User: How does a nanobody grip a surface where positively charged lysines and arginines lie among exposed nonpolar side chains? My target is an ABM domain-containing protein from Aspergillus.

Target sequence: MSSDAIYNIVKLVPKPGKYDEVVEAFAALAKHIETHEPKTQIYFAIRPEGTDELIIVEKYTDAANLKEHALTQEFKNFSRRLAPCLAQPPEMKRSKFLTGFDGRSKI

Starting nanobody: QLQLVESGGGLVQAGGSLRLSCTASGSTIPMGWFRQGPGKEREFVAVIWWDDGDSYYVDSVKGRFTISRDNAKNTLYLQMNSLKSEDTAVYYCAALSLDDYGMALYWGKGTRVTVSS

Predicted starting complex, target first:
Amino acid sequence: MSSDAIYNIVKLVPKPGKYDEVVEAFAALAKHIETHEPKTQIYFAIRPEGTDELIIVEKYTDAANLKEHALTQEFKNFSRRLAPCLAQPPEMKRSKFLTGFDGRSKI
Amino acid sequence: QLQLVESGGGLVQAGGSLRLSCTASGSTIPMGWFRQGPGKEREFVAVIWWDDGDSYYVDSVKGRFTISRDNAKNTLYLQMNSLKSEDTAVYYCAALSLDDYGMALYWGKGTRVTVSS
């Protein structure tokens, strides 16, 4: 069923004073994806407690979906806005589903 | 298997020029540069997109630095002109691996640039 799905885990570490700018940039991108990139199944950010970091969780239908997303002008705009705000390069962990569930079935 | 080789760093006087290079394997696409100065946090410098060549620079280097790519050699360049002491840093190449399973981001070991006044 999900054998082609691609998961990404991304860690962003904003510079001091830039945390809100990074969140705003991500929120704008996520809104666009939700509306215009329906093949992208998961796209959200969370904050590990006690940190000023963002962990982004992404799920794409397949590698083609991920590639198409990465080539959008909206992703390029996000990357451009983000780059001066980061204390370190993004850490990206491409992953495959291992076990568990990532959404509940509705009955 | 991922190998990123940065080169071109060195000692240069203010006002001078250097060209940095970053060469990667064929499945890995060098895309950008970050730098870390003494006692400072790492910062973004420049990026160039592999599909259309669109490029983007941090404000402090606009008009002085030029990022470019030689697809035949799978090599990324950063031409640095009008160097200032504030450009002193270790410069890191960032590369994207586009394999059958999607994308991953990789970093080189860095090349040191020292700008003397």

Advisor: It has to cover the nonpolar patches while leaving the charges paired or in water. All structures and outcomes here are a model's predictions, not assay measurements. Numbering runs sequentially along each chain, without an antibody scheme.

At the start, binder Asp51 and Asp52 form salt bridges with target Lys76, binder Asp54 with target Arg80, and binder Asp99 with target Arg94. Binder Phe34, Arg42 and Trp107 gather around target Pro89.

User: What does Asp100→Tyr + Gly102→Trp do to the binder?

Advisor: Asp100 only grazes target Ala63, and Gly102 target Leu66 and Arg94. Predicted binding is reduced, so the starting design remains the baseline, the best so far. The variant has no reliable placement; two large rings may be hard to fit into this loop.

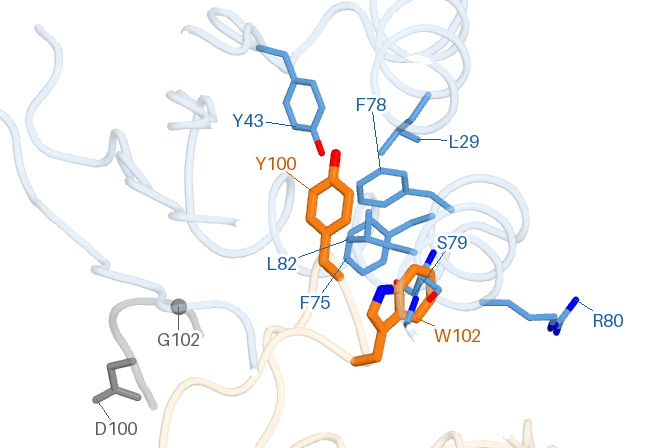
Asp100→Tyr + Gly102→Trp laid onto the baseline pose, with old side chains gray, new ones orange, and target residues including Phe75, Ser79 and Arg80 blue. Throughout, dashed lines are the polar contacts of just the one model drawn; only those that persist from model to model count as bonds in the text.

User: And Trp49→Met + Tyr56→Asp + Met103→Gln?

Advisor: Trp49 rests against target Lys76 and Ser79, Tyr56 against target Arg80, and Met103 against target Leu66 and Ala70. This variant scores below the baseline. Its position is uncertain, and losing two rings and a nonpolar contact together plausibly costs packing.

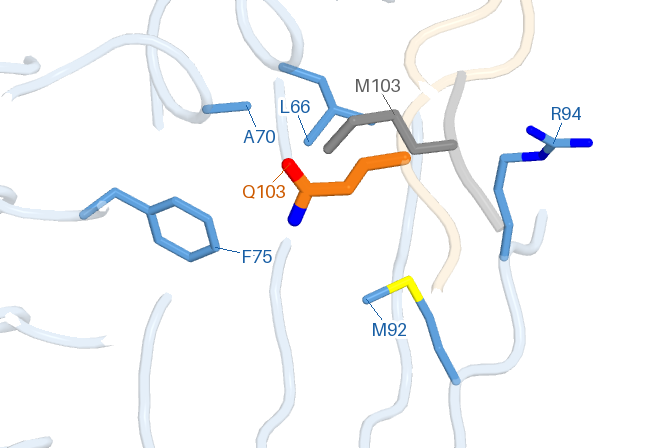
Met103→Gln with target Leu66, Ala70, Phe75 and Met92.

User: What about Trp49→Glu + Tyr101→Glu + Ala104→Ser?

Advisor: Trp49 meets target Lys76 and Ser79, while Tyr101 lies against target Arg94, which Ala104 brushes. By the model, the variant is less likely to bind. No dependable pose emerges, so adding acids near a basic surface does not seem sufficient.

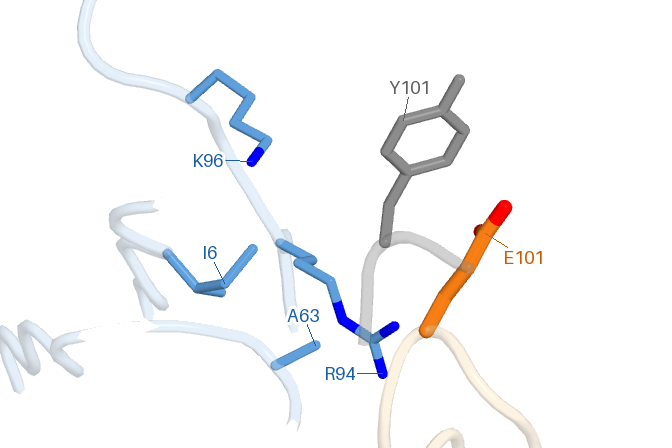
Tyr101→Glu with target Ile6, Arg94 and Lys96.

User: How does Ile29→Phe + Tyr101→Asp fare?

Advisor: Ile29 has no consistent partner, and Tyr101 leans on target Arg94. The modelled interface improves, making this the new baseline. Phe29 reaches target Lys67 and Leu71, Asp101 forms a salt bridge with target Lys96, and binder Ala104 settles against target Arg94. The added packing, the charge pair or both could be responsible.

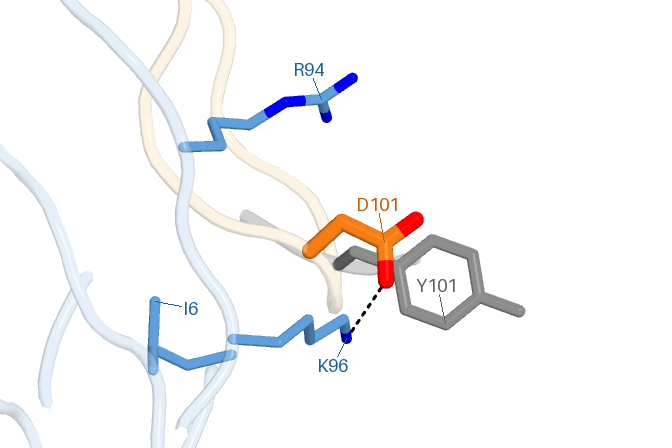
Tyr101→Asp with target Ile6, Arg94 and Lys96.

User: From there, what about Trp49→Glu + Asp101→Glu + Ala104→Ser?

Advisor: Trp49 contacts target Lys76 and Ser79, Asp101 pairs with target Lys96, and Ala104 touches target Arg94. Predicted binding is greatly reduced. Three contact positions change together, and without a trustworthy pose their effects cannot be separated.

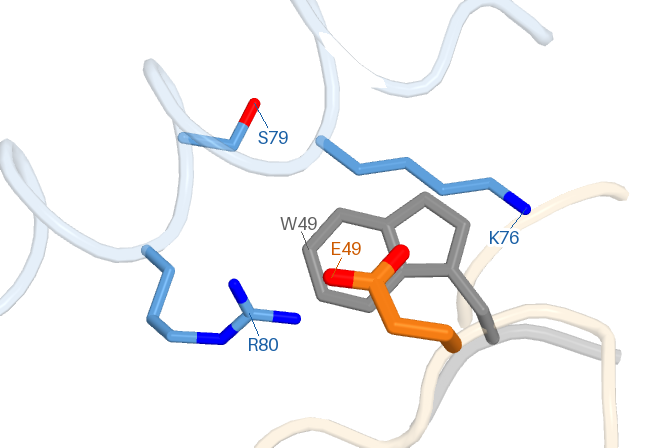
Trp49→Glu laid onto the baseline pose, with target Lys76, Ser79 and Arg80.

User: And Phe29→Ile + Trp49→Glu + Ala104→Ser?

Advisor: Phe29 covers target Lys67 and Leu71, Trp49 target Lys76 and Ser79, and Ala104 target Arg94. The variant scores far below the baseline and cannot be placed with confidence. Each substitution trims nonpolar surface or adds polarity, which may leave too little packing.

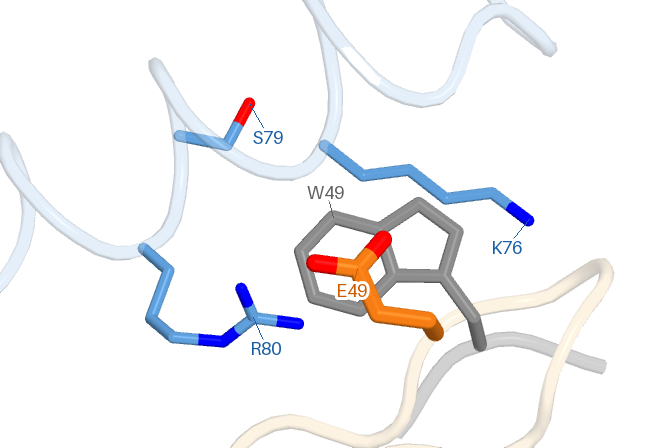
Trp49→Glu overlaid on the baseline pose, beside target Lys76, Ser79 and Arg80.

User: What happens with Pro30→Arg + Ala104→Ser?

Advisor: Pro30 makes no lasting contact, and Ala104 sits against target Arg94. The modelled interface deteriorates sharply. There is no reliable geometry to show which substitution matters.

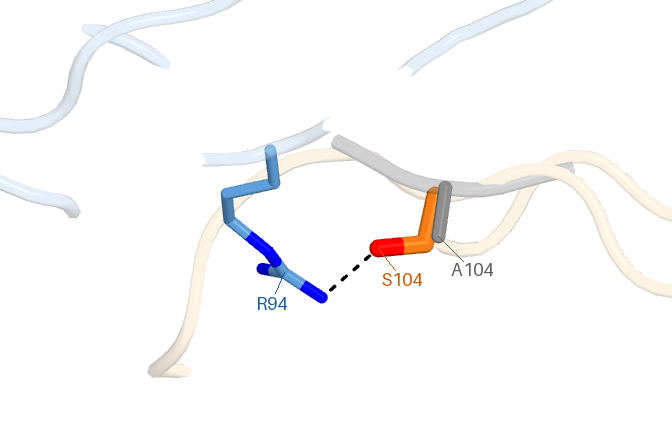
Ala104→Ser beside target Arg94.

User: And Ser55→Thr + Ala104→Ser?

Advisor: Ser55 has no regular partner, while Ala104 again meets target Arg94. This one scores below the baseline. Thr55 stays unengaged, and both Ser104 and binder Asp101 gain hydrogen bonds to target Arg94, the latter through backbone. Binder Trp49 and Met103 gain packing, but binder Tyr56 loses target Arg80, and binder Leu96 loses target Phe75 and Met92. Those losses may outweigh the gains.

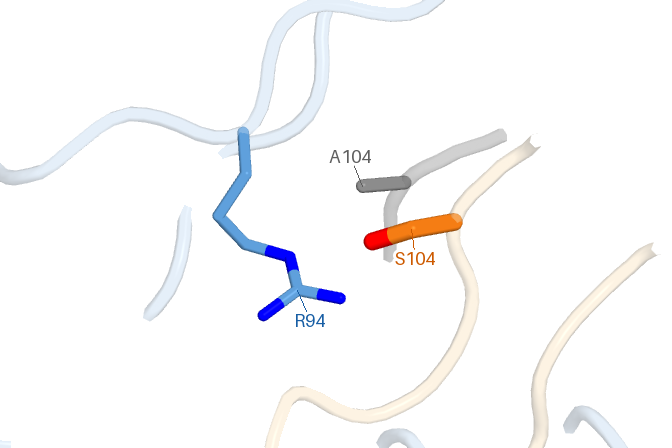
Ala104→Ser with target Arg94.

User: What does Trp49→Glu + Ala104→Gln give?

Advisor: Trp49 lies along target Lys76 and Ser79, and Ala104 along target Arg94. The model makes this variant much less likely to bind, with no settled pose. Loss of the ring or crowding by the longer glutamine could contribute.

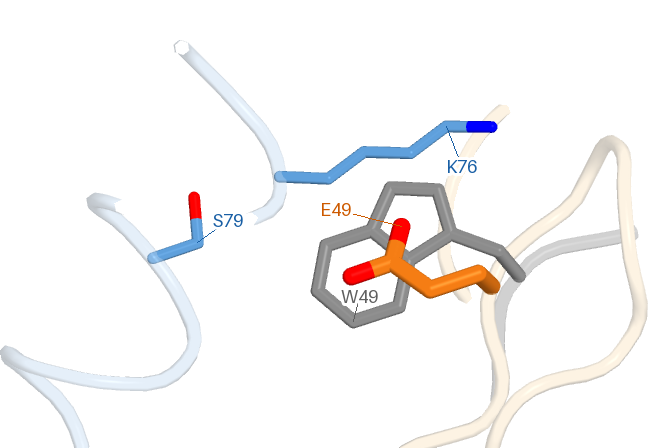
Trp49→Glu laid onto the baseline pose, with target Lys76 and Ser79.

User: How about Tyr56→Lys + Leu98→Phe + Asp99→Ala?

Advisor: Tyr56 contacts target Arg80 and Pro84; Leu98 contacts target Leu66, Lys67 and Ala70; Asp99 pairs with target Arg94. Predicted binding is strongly reduced. The placement is uncertain, but deleting a salt bridge while bringing lysine near arginine probably worsens the charge match.

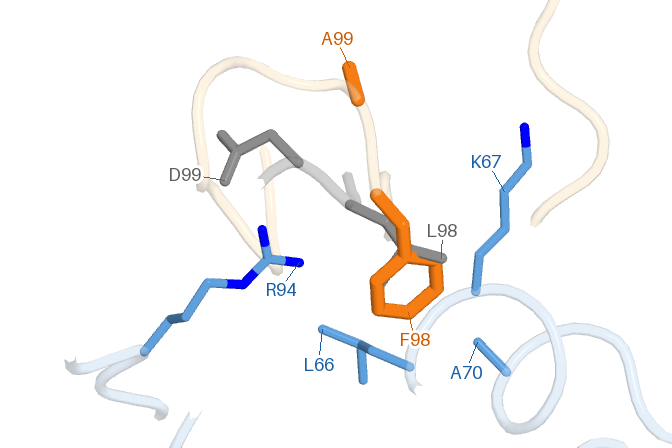
Leu98→Phe + Asp99→Ala with target Leu66, Lys67, Ala70 and Arg94.

User: And Leu96→Asp + Leu105→Met + Tyr106→Gly?

Advisor: Leu96 nestles against target Phe75 and Met92. Leu105 skims target Pro90 and Met92, and Tyr106 target Arg94. The variant scores far below the baseline, without a dependable pose. Burying a charge on a nonpolar patch is a plausible cause, though glycine could also loosen the loop.

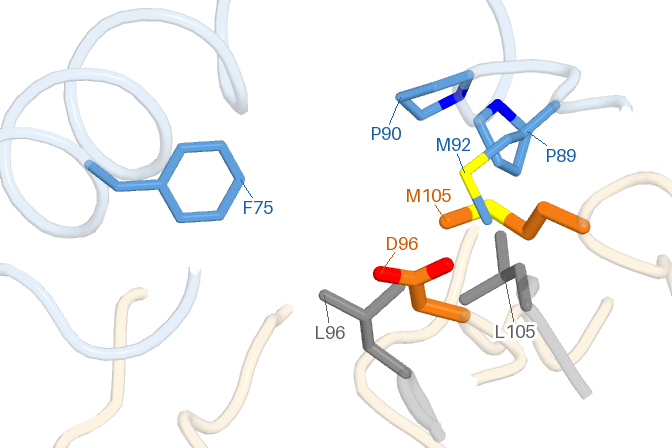
Leu96→Asp + Leu105→Met with target Phe75, Pro89, Pro90 and Met92.

User: What about Pro30→Arg + Trp49→Glu?

Advisor: Pro30 lacks a steady partner, and Trp49 rests on target Lys76 and Ser79. Predicted binding is greatly improved, and this becomes the baseline. Arg30 lies against target Phe75 and hydrogen-bonds to target Ser79, while Glu49 keeps contact with target Lys76. Binder Phe29 shifts from target Leu71 to Ala70, and binder Leu96 and Leu98 lose target Phe75 and Leu66, respectively.

Each substitution appears in earlier, lower-scoring variants without the other, which suggests cooperation. Removing tryptophan may make room for arginine, with glutamate balancing its charge, although neither is tested alone.

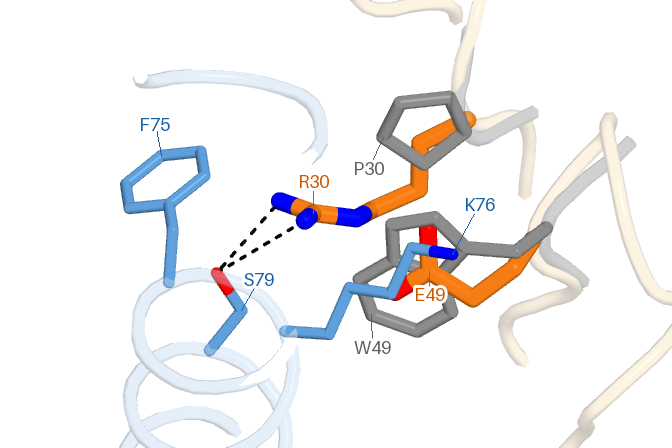
Pro30→Arg + Trp49→Glu with target Phe75, Lys76 and Ser79.

User: How does Ser55→Thr + Leu96→Gly + Ala104→Ser compare?

Advisor: Ser55 grazes target Arg80, Leu96 sits on target Met92, and Ala104 on target Arg94. The modelled interface deteriorates markedly. Thr55 and Gly96 hold no stable contact, and Ser104 only brushes target Met92 and Arg94. Despite some new packing elsewhere, binder Arg30 loses its bond to target Ser79, and binder Phe34 leaves target Pro89. Removing leucine may open a cavity that lets the binder shift.

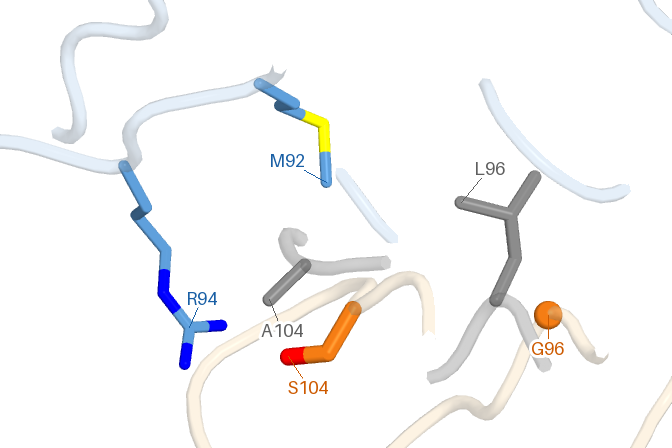
Leu96→Gly + Ala104→Ser with target Met92 and Arg94.

User: And Tyr56→Phe + Met103→Trp + Ala104→Glu?

Advisor: Tyr56 meets target Arg80, Met103 fits among target Leu66, Phe75 and Met92, and Ala104 meets target Arg94. This variant is far less likely to bind, by the model. Its pose is unresolved, but rigid tryptophan may not fit where flexible methionine does.

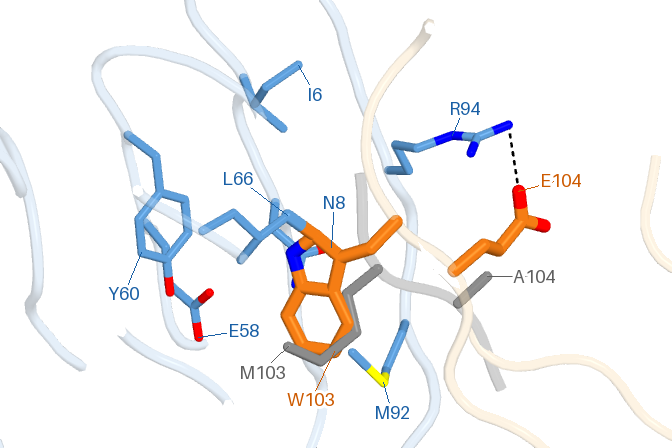
Met103→Trp + Ala104→Glu with target residues including Leu66, Met92 and Arg94.

User: What does Phe29→Ile + Asp101→Glu + Ala104→Ser do?

Advisor: Phe29 now rests on target Ala70 and Phe75, Asp101 lightly touches target Ile6, Arg94 and Lys96, and Ala104 contacts target Arg94. The variant scores above the baseline and replaces it. Ile29 meets target Leu71, Glu101 grazes target Ile6 and Arg94, and Ser104 hydrogen-bonds to target Arg94 while staying packed against it. That combination may help, but serine also appears in lower-scoring variants, so any benefit seems to depend on its surroundings.

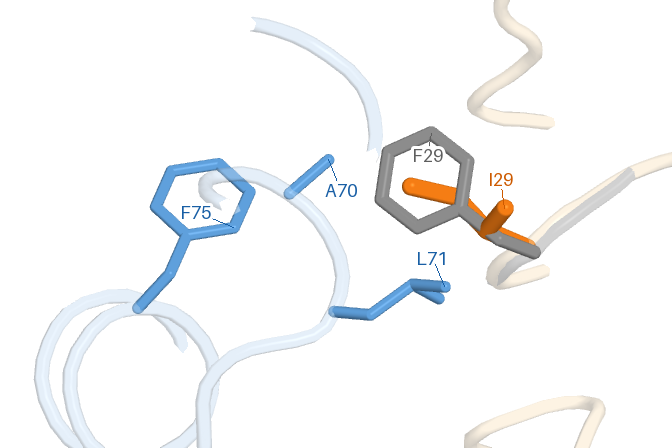
Phe29→Ile with target Ala70, Leu71 and Phe75.

User: How about Tyr56→Phe + Gly102→Ser?

Advisor: Tyr56 lies against target Arg80 and Ala83, and Gly102 skims target Ile6, Leu66 and Arg94. Predicted binding is much reduced. Phe56 contacts target Arg80 and Pro84, Ser102 packs and hydrogen-bonds with target Arg94, and binder Glu49 gains a salt bridge to target Arg80. However, binder Arg30 loses its bond to target Ser79, and binder Asp52 its bridge to target Lys76. The binder may be trading better interactions for poorer ones.

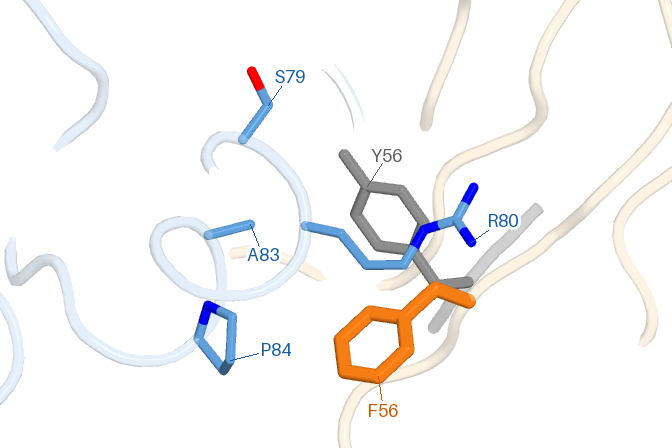
Tyr56→Phe with target Ser79, Arg80, Ala83 and Pro84.

User: And Arg30→Asp + Ser104→Lys?

Advisor: Arg30 hydrogen-bonds to target Ser79, and Ser104 to target Arg94. The variant scores far below the baseline and has no reliable placement. Aspartate probably lacks arginine's reach, and lysine may repel target Arg94.

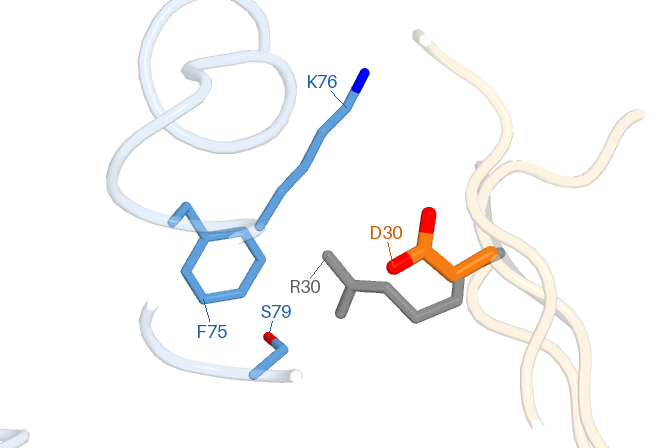
Arg30→Asp laid onto the baseline pose, with target Phe75, Lys76 and Ser79.

User: Which design is best overall?

Advisor: The one carrying Pro30→Arg + Trp49→Glu + Tyr101→Glu + Ala104→Ser, with binder position 29 back at isoleucine. It scores far above the start, and its interface is predicted with confidence.

Final sequence: QLQLVESGGGLVQAGGSLRLSCTASGSTIRMGWFRQGPGKEREFVAVIEWDDGDSYYVDSVKGRFTISRDNAKNTLYLQMNSLKSEDTAVYYCAALSLDDEGMSLYWGKGTRVTVSS

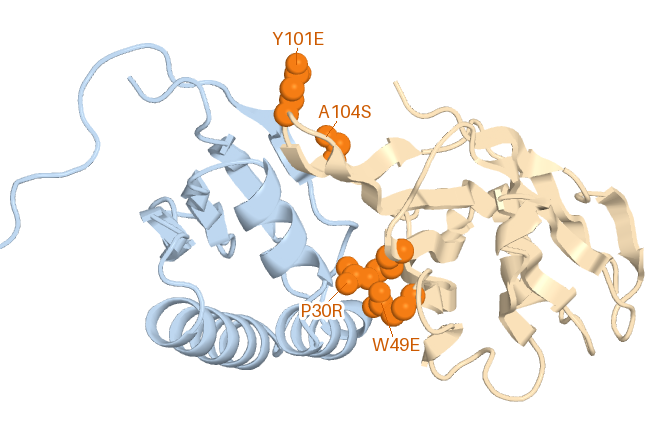
The whole final complex, with the target pale blue, the binder pale orange, and side chains that differ from the start as orange spheres.

User: So what does this target want from a binder?

Advisor: The predictions favor acids facing its basic residues: binder Asp51 and Asp52 at target Lys76, binder Asp54 at target Arg80, and binder Asp99 at target Arg94. They also favor aliphatic packing, with binder Leu96 on target Met92, binder Met103 among target Leu66, Phe75 and Met92, and binder Ile29 and Leu98 on target Leu71 and Lys67, respectively. Binder Tyr56 covers target Arg80 and Ala83. Binder Phe34, Arg42 and Trp107 at target Pro89, and binder Phe44 at target Ala83, complete the interface, though no variant tests them.

The largest predicted gain comes from pairing a long, basic arginine at binder position 30 with glutamate at 49. With that pair present, a small hydrogen-bonding serine at binder position 104 suits target Arg94.

Because substitutions come in groups, the cautions are inferences. On the binder, the predictions argue against introducing only half of that pair, putting a charge or glycine at 96, removing the acid at 99, replacing Tyr56, or placing bulky side chains at 102 to 104. A new hydrogen bond appears worthwhile only when the surrounding contacts survive.